Engineer: The target is an FeS cluster biogenesis domain-containing protein from Bacteroidota, possibly just one domain of it. Its site is mostly beta strands, with some neighboring loops and part of a helix.

The target sequence is: MPVTKDTQCPVVITPEALSQIRQIIYQKGIATGTYGLRIGTKGGGCAGASFLLGFDTPKSTDQTYQVEEIPVFIEKKHLMYVLGLELDYQSGEESGFVFQNKG

The starting minibinder, 86 residues long, is: HRLRRYSIDVDLTDANGDTFPFLVMLERRIGEDVEIDTSLDGEDVTLRARIRREGDRLYVDLEVINRPDVSATGSVKPGAAAAADQ

This is the structural model for those sequences.
Amino acid sequence: MPVTKDTQCPVVITPEALSQIRQIIYQKGIATGTYGLRIGTKGGGCAGASFLLGFDTPKSTDQTYQVEEIPVFIEKKHLMYVLGLELDYQSGEESGFVFQNKG
Amino acid sequence: HRLRRYSIDVDLTDANGDTFPFLVMLERRIGEDVEIDTSLDGEDVTLRARIRREGDRLYVDLEVINRPDVSATGSVKPGAAAAADQ
């Protein structure tokens, strides 16, 4: 079935996470015309899921999304594992990005 | 050791000396080796990681095993506390 829009990223990126991503892009001088946010998984066969977040250029195997001004790349083989995830940023004692399953 | 959530902040450094941030969120036991597959500039990067505890501090050993021109440095902390929502 064809996808009617590329703007519906399967991972929900919270405003807190997006703010931190922008901060990294600015501080590192990342060119968003070339690089985007890569979201991935190592698969779920071991004890617990592993999720990946980084900056990279697109691959031919990616589905590409746009979250505001930021391109997001997710390999097609990972889509079923990331559908419905939330990427958040938590501050406090253990600050950092987190992936949460909204279920 | 029990399965626990950890967050590993990695800087990948390419042959030009440019650094790129990379995050891994995973559940592992202390002392277990794990291979983490990611990419840089469209090419595969495989990291081998091991989390160690020394006293009340956590350390991570990182090695890029398939690209000799890419290096990795990083730190590890406990994953977000889940039981008591903030």

How do they meet?

Analyst: All structures and binding effects here are computed rather than measured. The binder's second strand pairs with the target's backbone at Phe51 and Leu53, while its third strand and the following loop reach the target's Asp56.

Engineer: Suppose the binder acquires leucine 23 to isoleucine and alanine 80 to proline. Which way does binding move?

Analyst: Upward, by prediction, so this mutant becomes the current lead. On the second strand, Ile23 keeps the backbone hydrogen bond to target Leu53 and the contact with Phe97, while binder Met25 takes over the packing against Leu53. In a loop, Pro80 rests against target Gln90, Gly96 and Val98, a patch alanine only grazes. The hydrophobic fit may be better, but this mutant cannot separate the two substitutions.

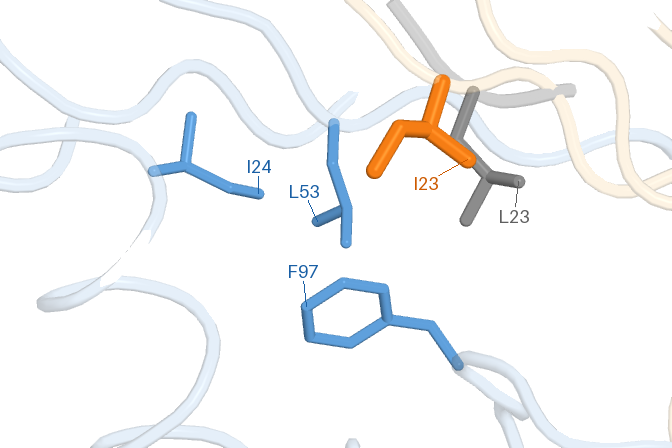
Leucine 23 to isoleucine, with the old side chain gray, the new one orange, and target Ile24, Leu53 and Phe97 blue. The close-ups each come from a single predicted structure, whose polar contacts are dashed; the text counts only contacts that most of the models share.

Engineer: How is binding affected by aspartate 44 to glutamate?

Analyst: Hardly at all in the model, and the lead stands. Asp44, on the fourth strand, only brushes target Lys59, and the longer glutamate finds no stable partner.

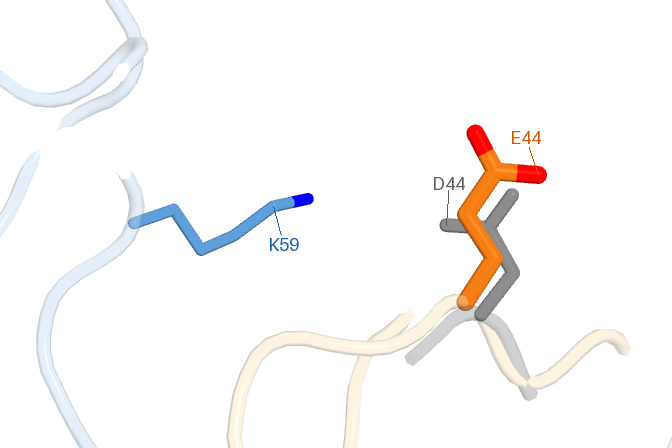
Aspartate 44 to glutamate, shown with target Lys59.

Engineer: With aspartate 41 to glutamate, would the binder hold on more firmly?

Analyst: No, the predicted hold is similar, so aspartate stays. This loop residue hydrogen-bonds to target Asp56 through the backbone either way. Glutamate eases the close approach of their negative charges, with no evident benefit.

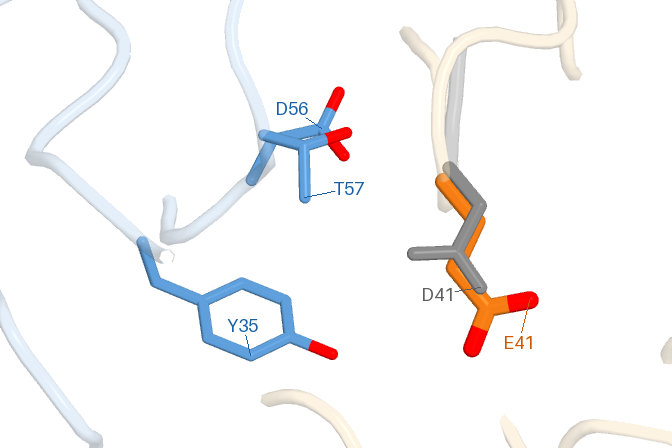
Aspartate 41 to glutamate, with target Tyr35, Asp56 and Thr57.

Engineer: Does binding rise after phenylalanine 20 to histidine?

Analyst: Yes, predicted binding rises, and His20 joins the current lead. Both rings lie against target Tyr35 from the second strand. A smaller, more polar ring may suit that spot, but the contacts do not explain the gain.

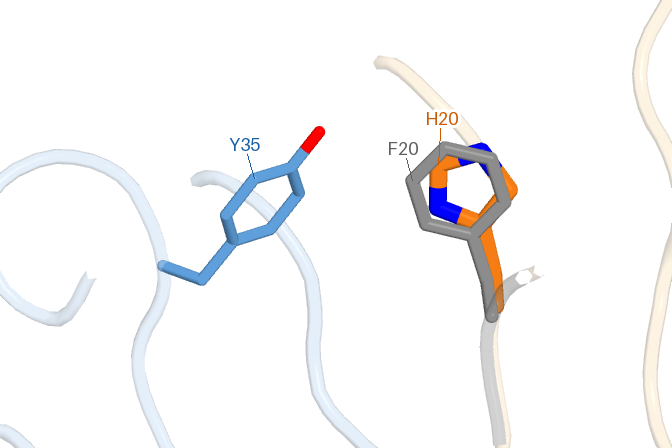
Phenylalanine 20 to histidine, shown with target Tyr35.

Engineer: Would you anticipate weaker binding from methionine 25 to tyrosine together with glycine 42 to glutamine?

Analyst: Yes, far weaker binding is predicted, and neither is kept. Met25 pairs with the backbone of target Phe51 and nestles among Phe51, Leu53, Phe97 and Phe99. Tyrosine loses that bond and touches only Leu53 and Phe97. In the binder's loop, Gln42 loses glycine's faint contacts, and salt bridges to target Lys28 and Lys59 also disappear. A rigid ring plausibly fits poorly where flexible methionine sits, though either substitution could be responsible.

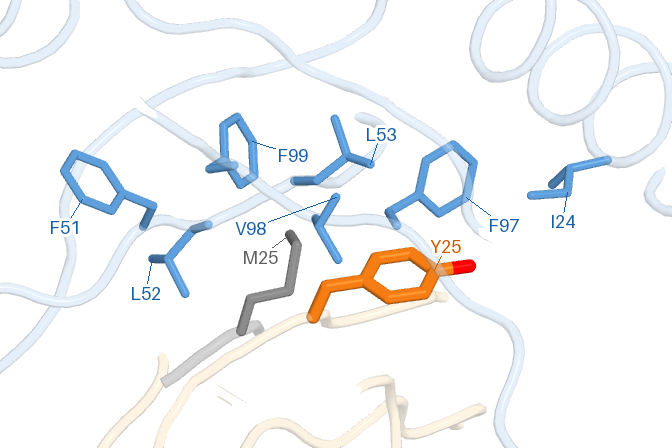
Methionine 25 to tyrosine, with target residues including Phe51, Leu53, Phe97 and Phe99.

Engineer: If the current lead acquires phenylalanine 22 to tyrosine, where does binding go?

Analyst: Probably nowhere; the prediction is flat and the lead is unchanged. This second-strand ring keeps its contact with target Leu52 and adds Gly54, apparently too little to matter.

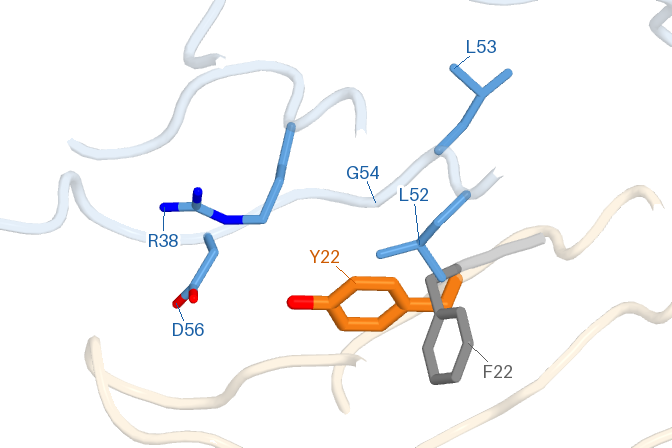
Phenylalanine 22 to tyrosine, with target Arg38, Leu52, Leu53, Gly54 and Asp56.

Engineer: How does aspartate 11 to tyrosine affect binding?

Analyst: Negatively, the model says, so Asp11 stays. From the first strand it forms a salt bridge with target Lys28. Neutral tyrosine makes no lasting contact, and binder Pro21 loses touch with that lysine too. The missing charge pair is the likely cause.

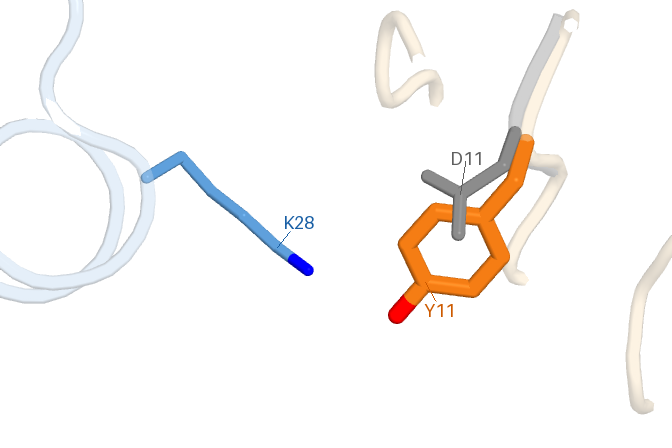
Aspartate 11 to tyrosine, shown with target Lys28.

Engineer: Would phenylalanine 22 to tryptophan give a firmer hold?

Analyst: Yes, a firmer one is predicted, and this mutant becomes the current lead. Where phenylalanine meets only target Leu52, tryptophan spreads across Arg38, Leu52, Leu53 and Gly54. Since tyrosine makes no real difference, the broader double ring probably supplies coverage that a single ring cannot.

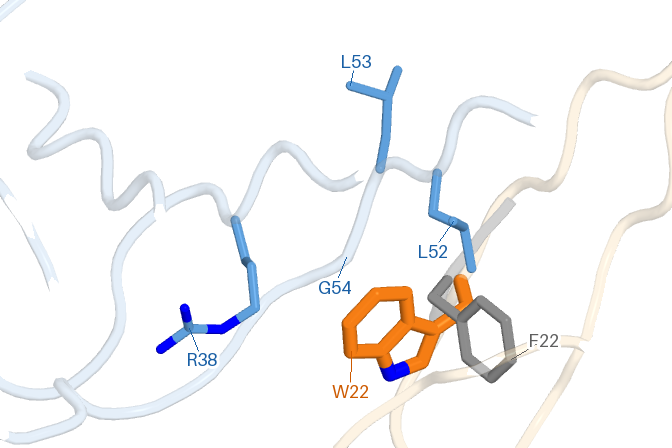
Phenylalanine 22 to tryptophan, with target Arg38, Leu52, Leu53 and Gly54.

Engineer: Tell me whether binding rises after alanine 82 to leucine.

Analyst: No, computed binding stays flat, and alanine remains. Leucine reaches target Val98 from a loop position that otherwise has no settled contact, but binder Pro78 parts from target Glu94. The gains and losses may cancel.

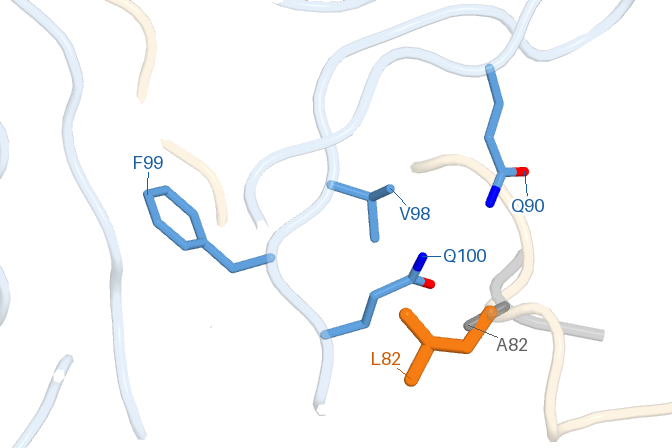
Alanine 82 to leucine, with target Gln90, Val98, Phe99 and Gln100.

Engineer: Should the reversion of proline 80 to alanine bind less well than the current lead?

Analyst: No, comparable binding is expected, and the lead keeps proline. Either residue sits against target Gln90 and Gly96. This suggests that Ile23 accounts for more of their joint gain, although the binder now differs elsewhere too.

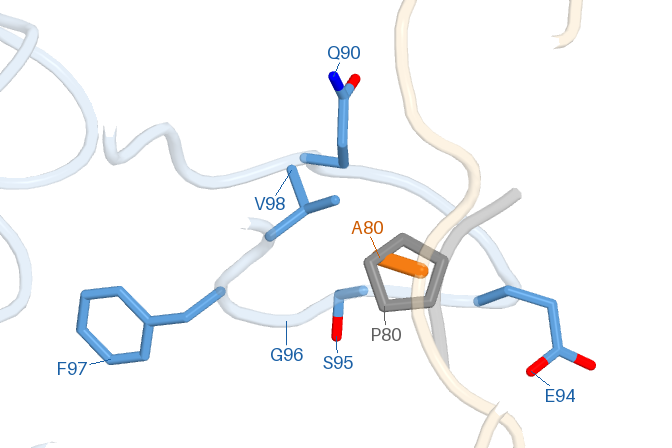
Proline 80 to alanine, with target residues including Gln90, Gly96 and Val98.

Engineer: Which direction would binding take with serine 39 to tyrosine?

Analyst: It stays level in the prediction, so serine is retained. Ser39, on the third strand, hydrogen-bonds to target Asp56. Tyrosine instead bonds to target Glu75 and leans on Arg38 and Leu52, while binder Asp44 loses its salt bridge to target Lys59. It looks like an even trade.

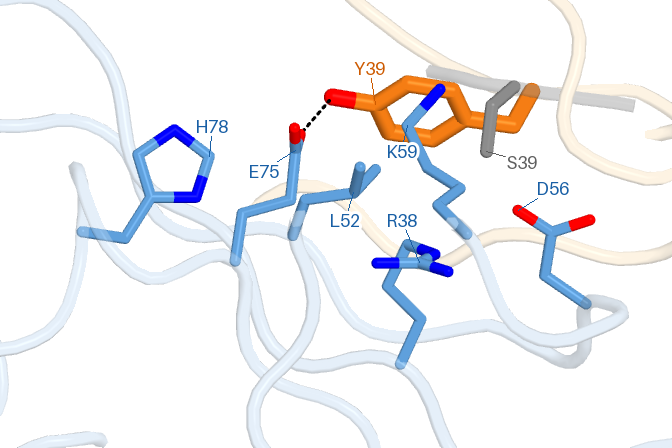
Serine 39 to tyrosine, with target residues including Arg38, Leu52, Asp56 and Glu75.

Engineer: What do aspartate 18 to arginine and alanine 81 to proline do to binding?

Analyst: Very little, as modelled, and neither carries forward. Binder position 18, on the second strand, has no consistent target contact with either charge. In the loop, Pro81 turns a glancing contact with target Gln90 into a backbone hydrogen bond, without a clear payoff.

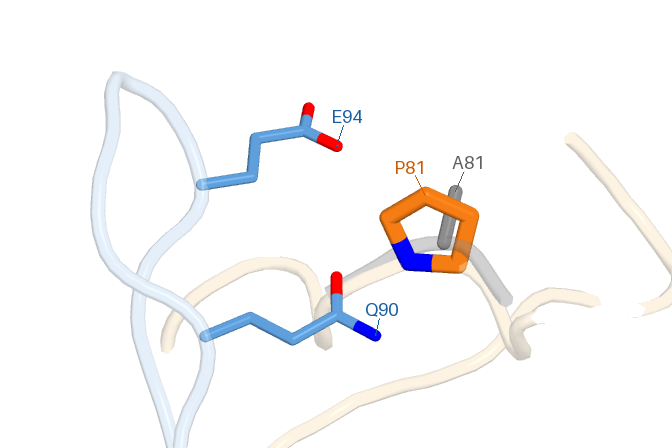
Alanine 81 to proline, with target Gln90 and Glu94.

Engineer: Would the binder grip more tightly with glycine 42 to glutamate?

Analyst: No, the computed grip is about the same, and glycine stays. Its backbone hydrogen bonds to target Asp56 and Thr57 give way to light contact with Pro58 and Lys59. A new backbone bond between binder Pro21 and target Phe55 may compensate.

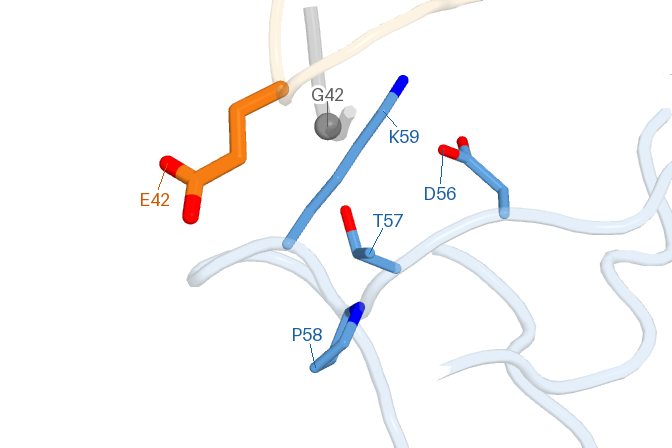
Glycine 42 to glutamate, with target Asp56, Thr57, Pro58 and Lys59.

Engineer: Does binding increase with serine 7 to asparagine plus threonine 38 to valine?

Analyst: No, it is predicted to hold steady, leaving the lead as it is. On the first strand, Asn7 gains a hydrogen bond to the backbone of target Phe97, where serine has no regular partner. On the third, binder position 38 only skims target Leu52 with either side chain.

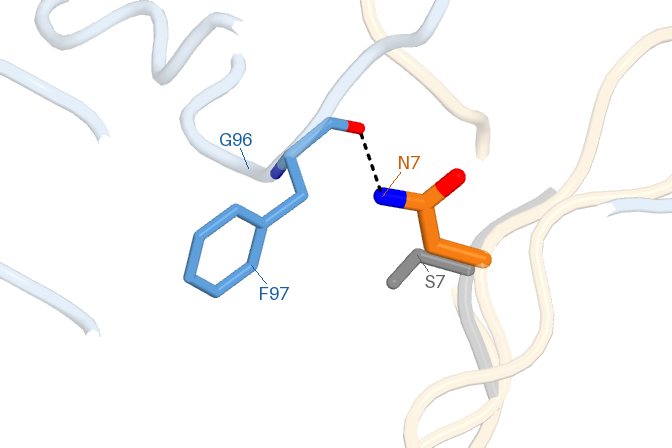
Serine 7 to asparagine, with target Gly96 and Phe97.

Engineer: Would you expect the serine 39 to threonine mutant to bind less well?

Analyst: Yes, weaker binding is expected, so it is dropped. Threonine keeps the hydrogen bond to target Asp56 and adds one to Arg38, so the contacts do not account for the decline.

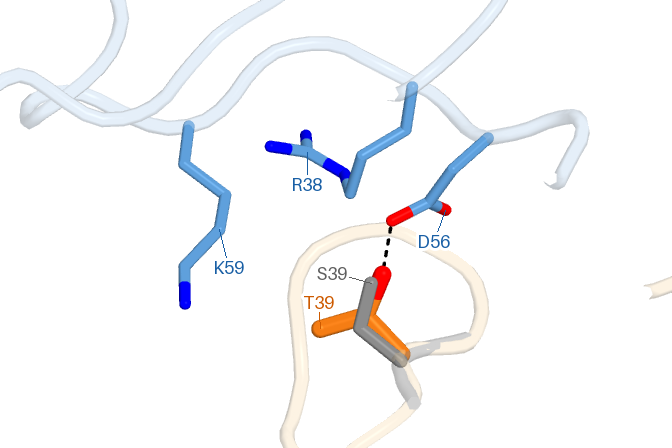
Serine 39 to threonine, with target Arg38, Asp56 and Lys59.

Engineer: Suppose the current lead takes arginine 28 to isoleucine and serine 39 to glutamate. Which way does binding go?

Analyst: Downward, by prediction, and neither is adopted. On the second strand, Ile28 largely loses arginine's contact with target Ala47. Glu39 replaces serine's hydrogen bond with salt bridges to target Arg38 and Lys59, but lies near the acidic Asp56 and Glu75, and binder Asp44 loses its own bridge to Lys59. Repulsion and competition for that lysine may outweigh the new pairs, though Ile28 could also contribute.

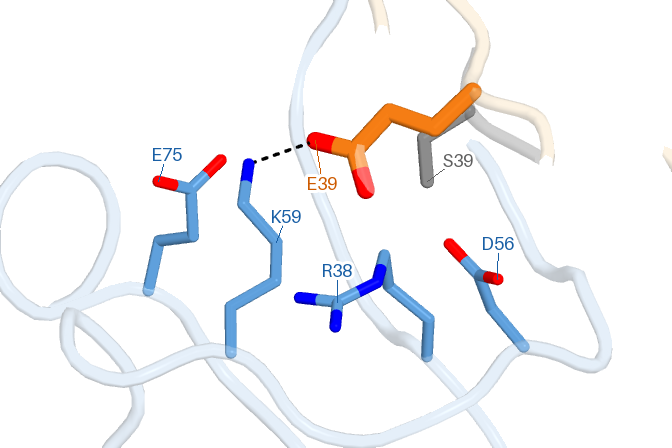
Serine 39 to glutamate, with target Arg38, Asp56, Lys59 and Glu75.

Engineer: How does binding respond to alanine 82 to valine?

Analyst: It scarcely changes in the model, so alanine stays. Valine just reaches target Val98 and Gln100, which alanine does not reliably touch. As with leucine, extra hydrophobic bulk here seems to offer little.

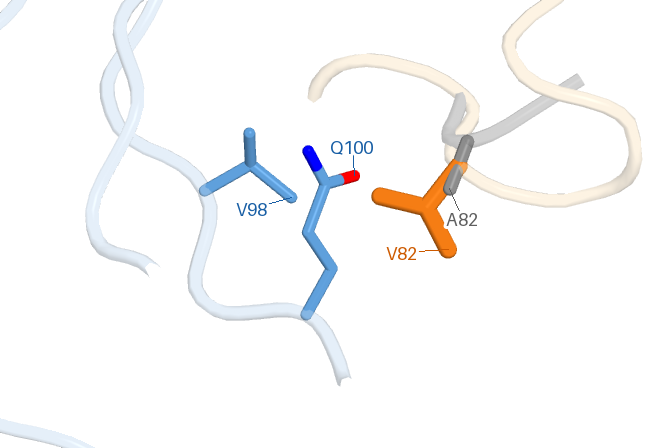
Alanine 82 to valine, with target Val98 and Gln100.

Engineer: Which design comes out best overall?

Analyst: The one carrying phenylalanine 20 to histidine, phenylalanine 22 to tryptophan, leucine 23 to isoleucine and alanine 80 to proline. Its predicted binding is far better than the starting design's, and its interface is modelled with confidence.

Its sequence is: HRLRRYSIDVDLTDANGDTHPWIVMLERRIGEDVEIDTSLDGEDVTLRARIRREGDRLYVDLEVINRPDVSATGSVKPGPAAAADQ

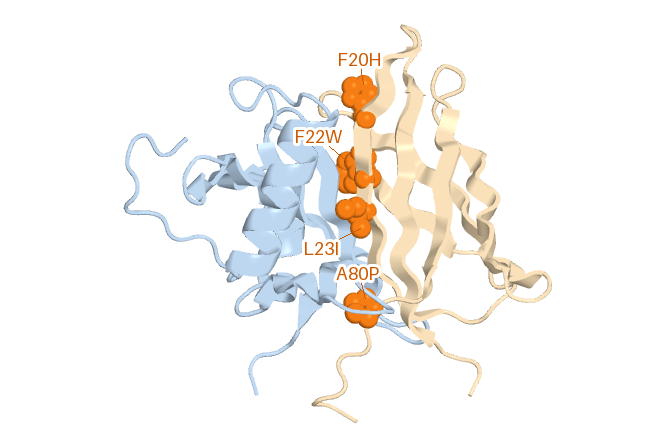
The whole final complex, with the target pale blue, the binder pale orange, and side chains that differ from the start as orange spheres.

Engineer: So what does this target want from a binder?

Analyst: The predictions favor a strand paired with the target's backbone at Phe51 and Leu53. Along that binder strand, they favor histidine at 20, broad tryptophan at 22 over target Leu52, and probably isoleucine at 23 and flexible methionine at 25 against the target's hydrophobic cluster. Around this core, they favor an acidic side chain at binder position 11 facing target Lys28, and serine at 39 beside the target's mixed charges, where tyrosine is also tolerated.

They argue against tyrosine at binder position 11, threonine at 39, Ile28 combined with Glu39, and especially Tyr25 combined with Gln42. Extra contacts from binder loop positions 81 and 82 bring no clear predicted gain.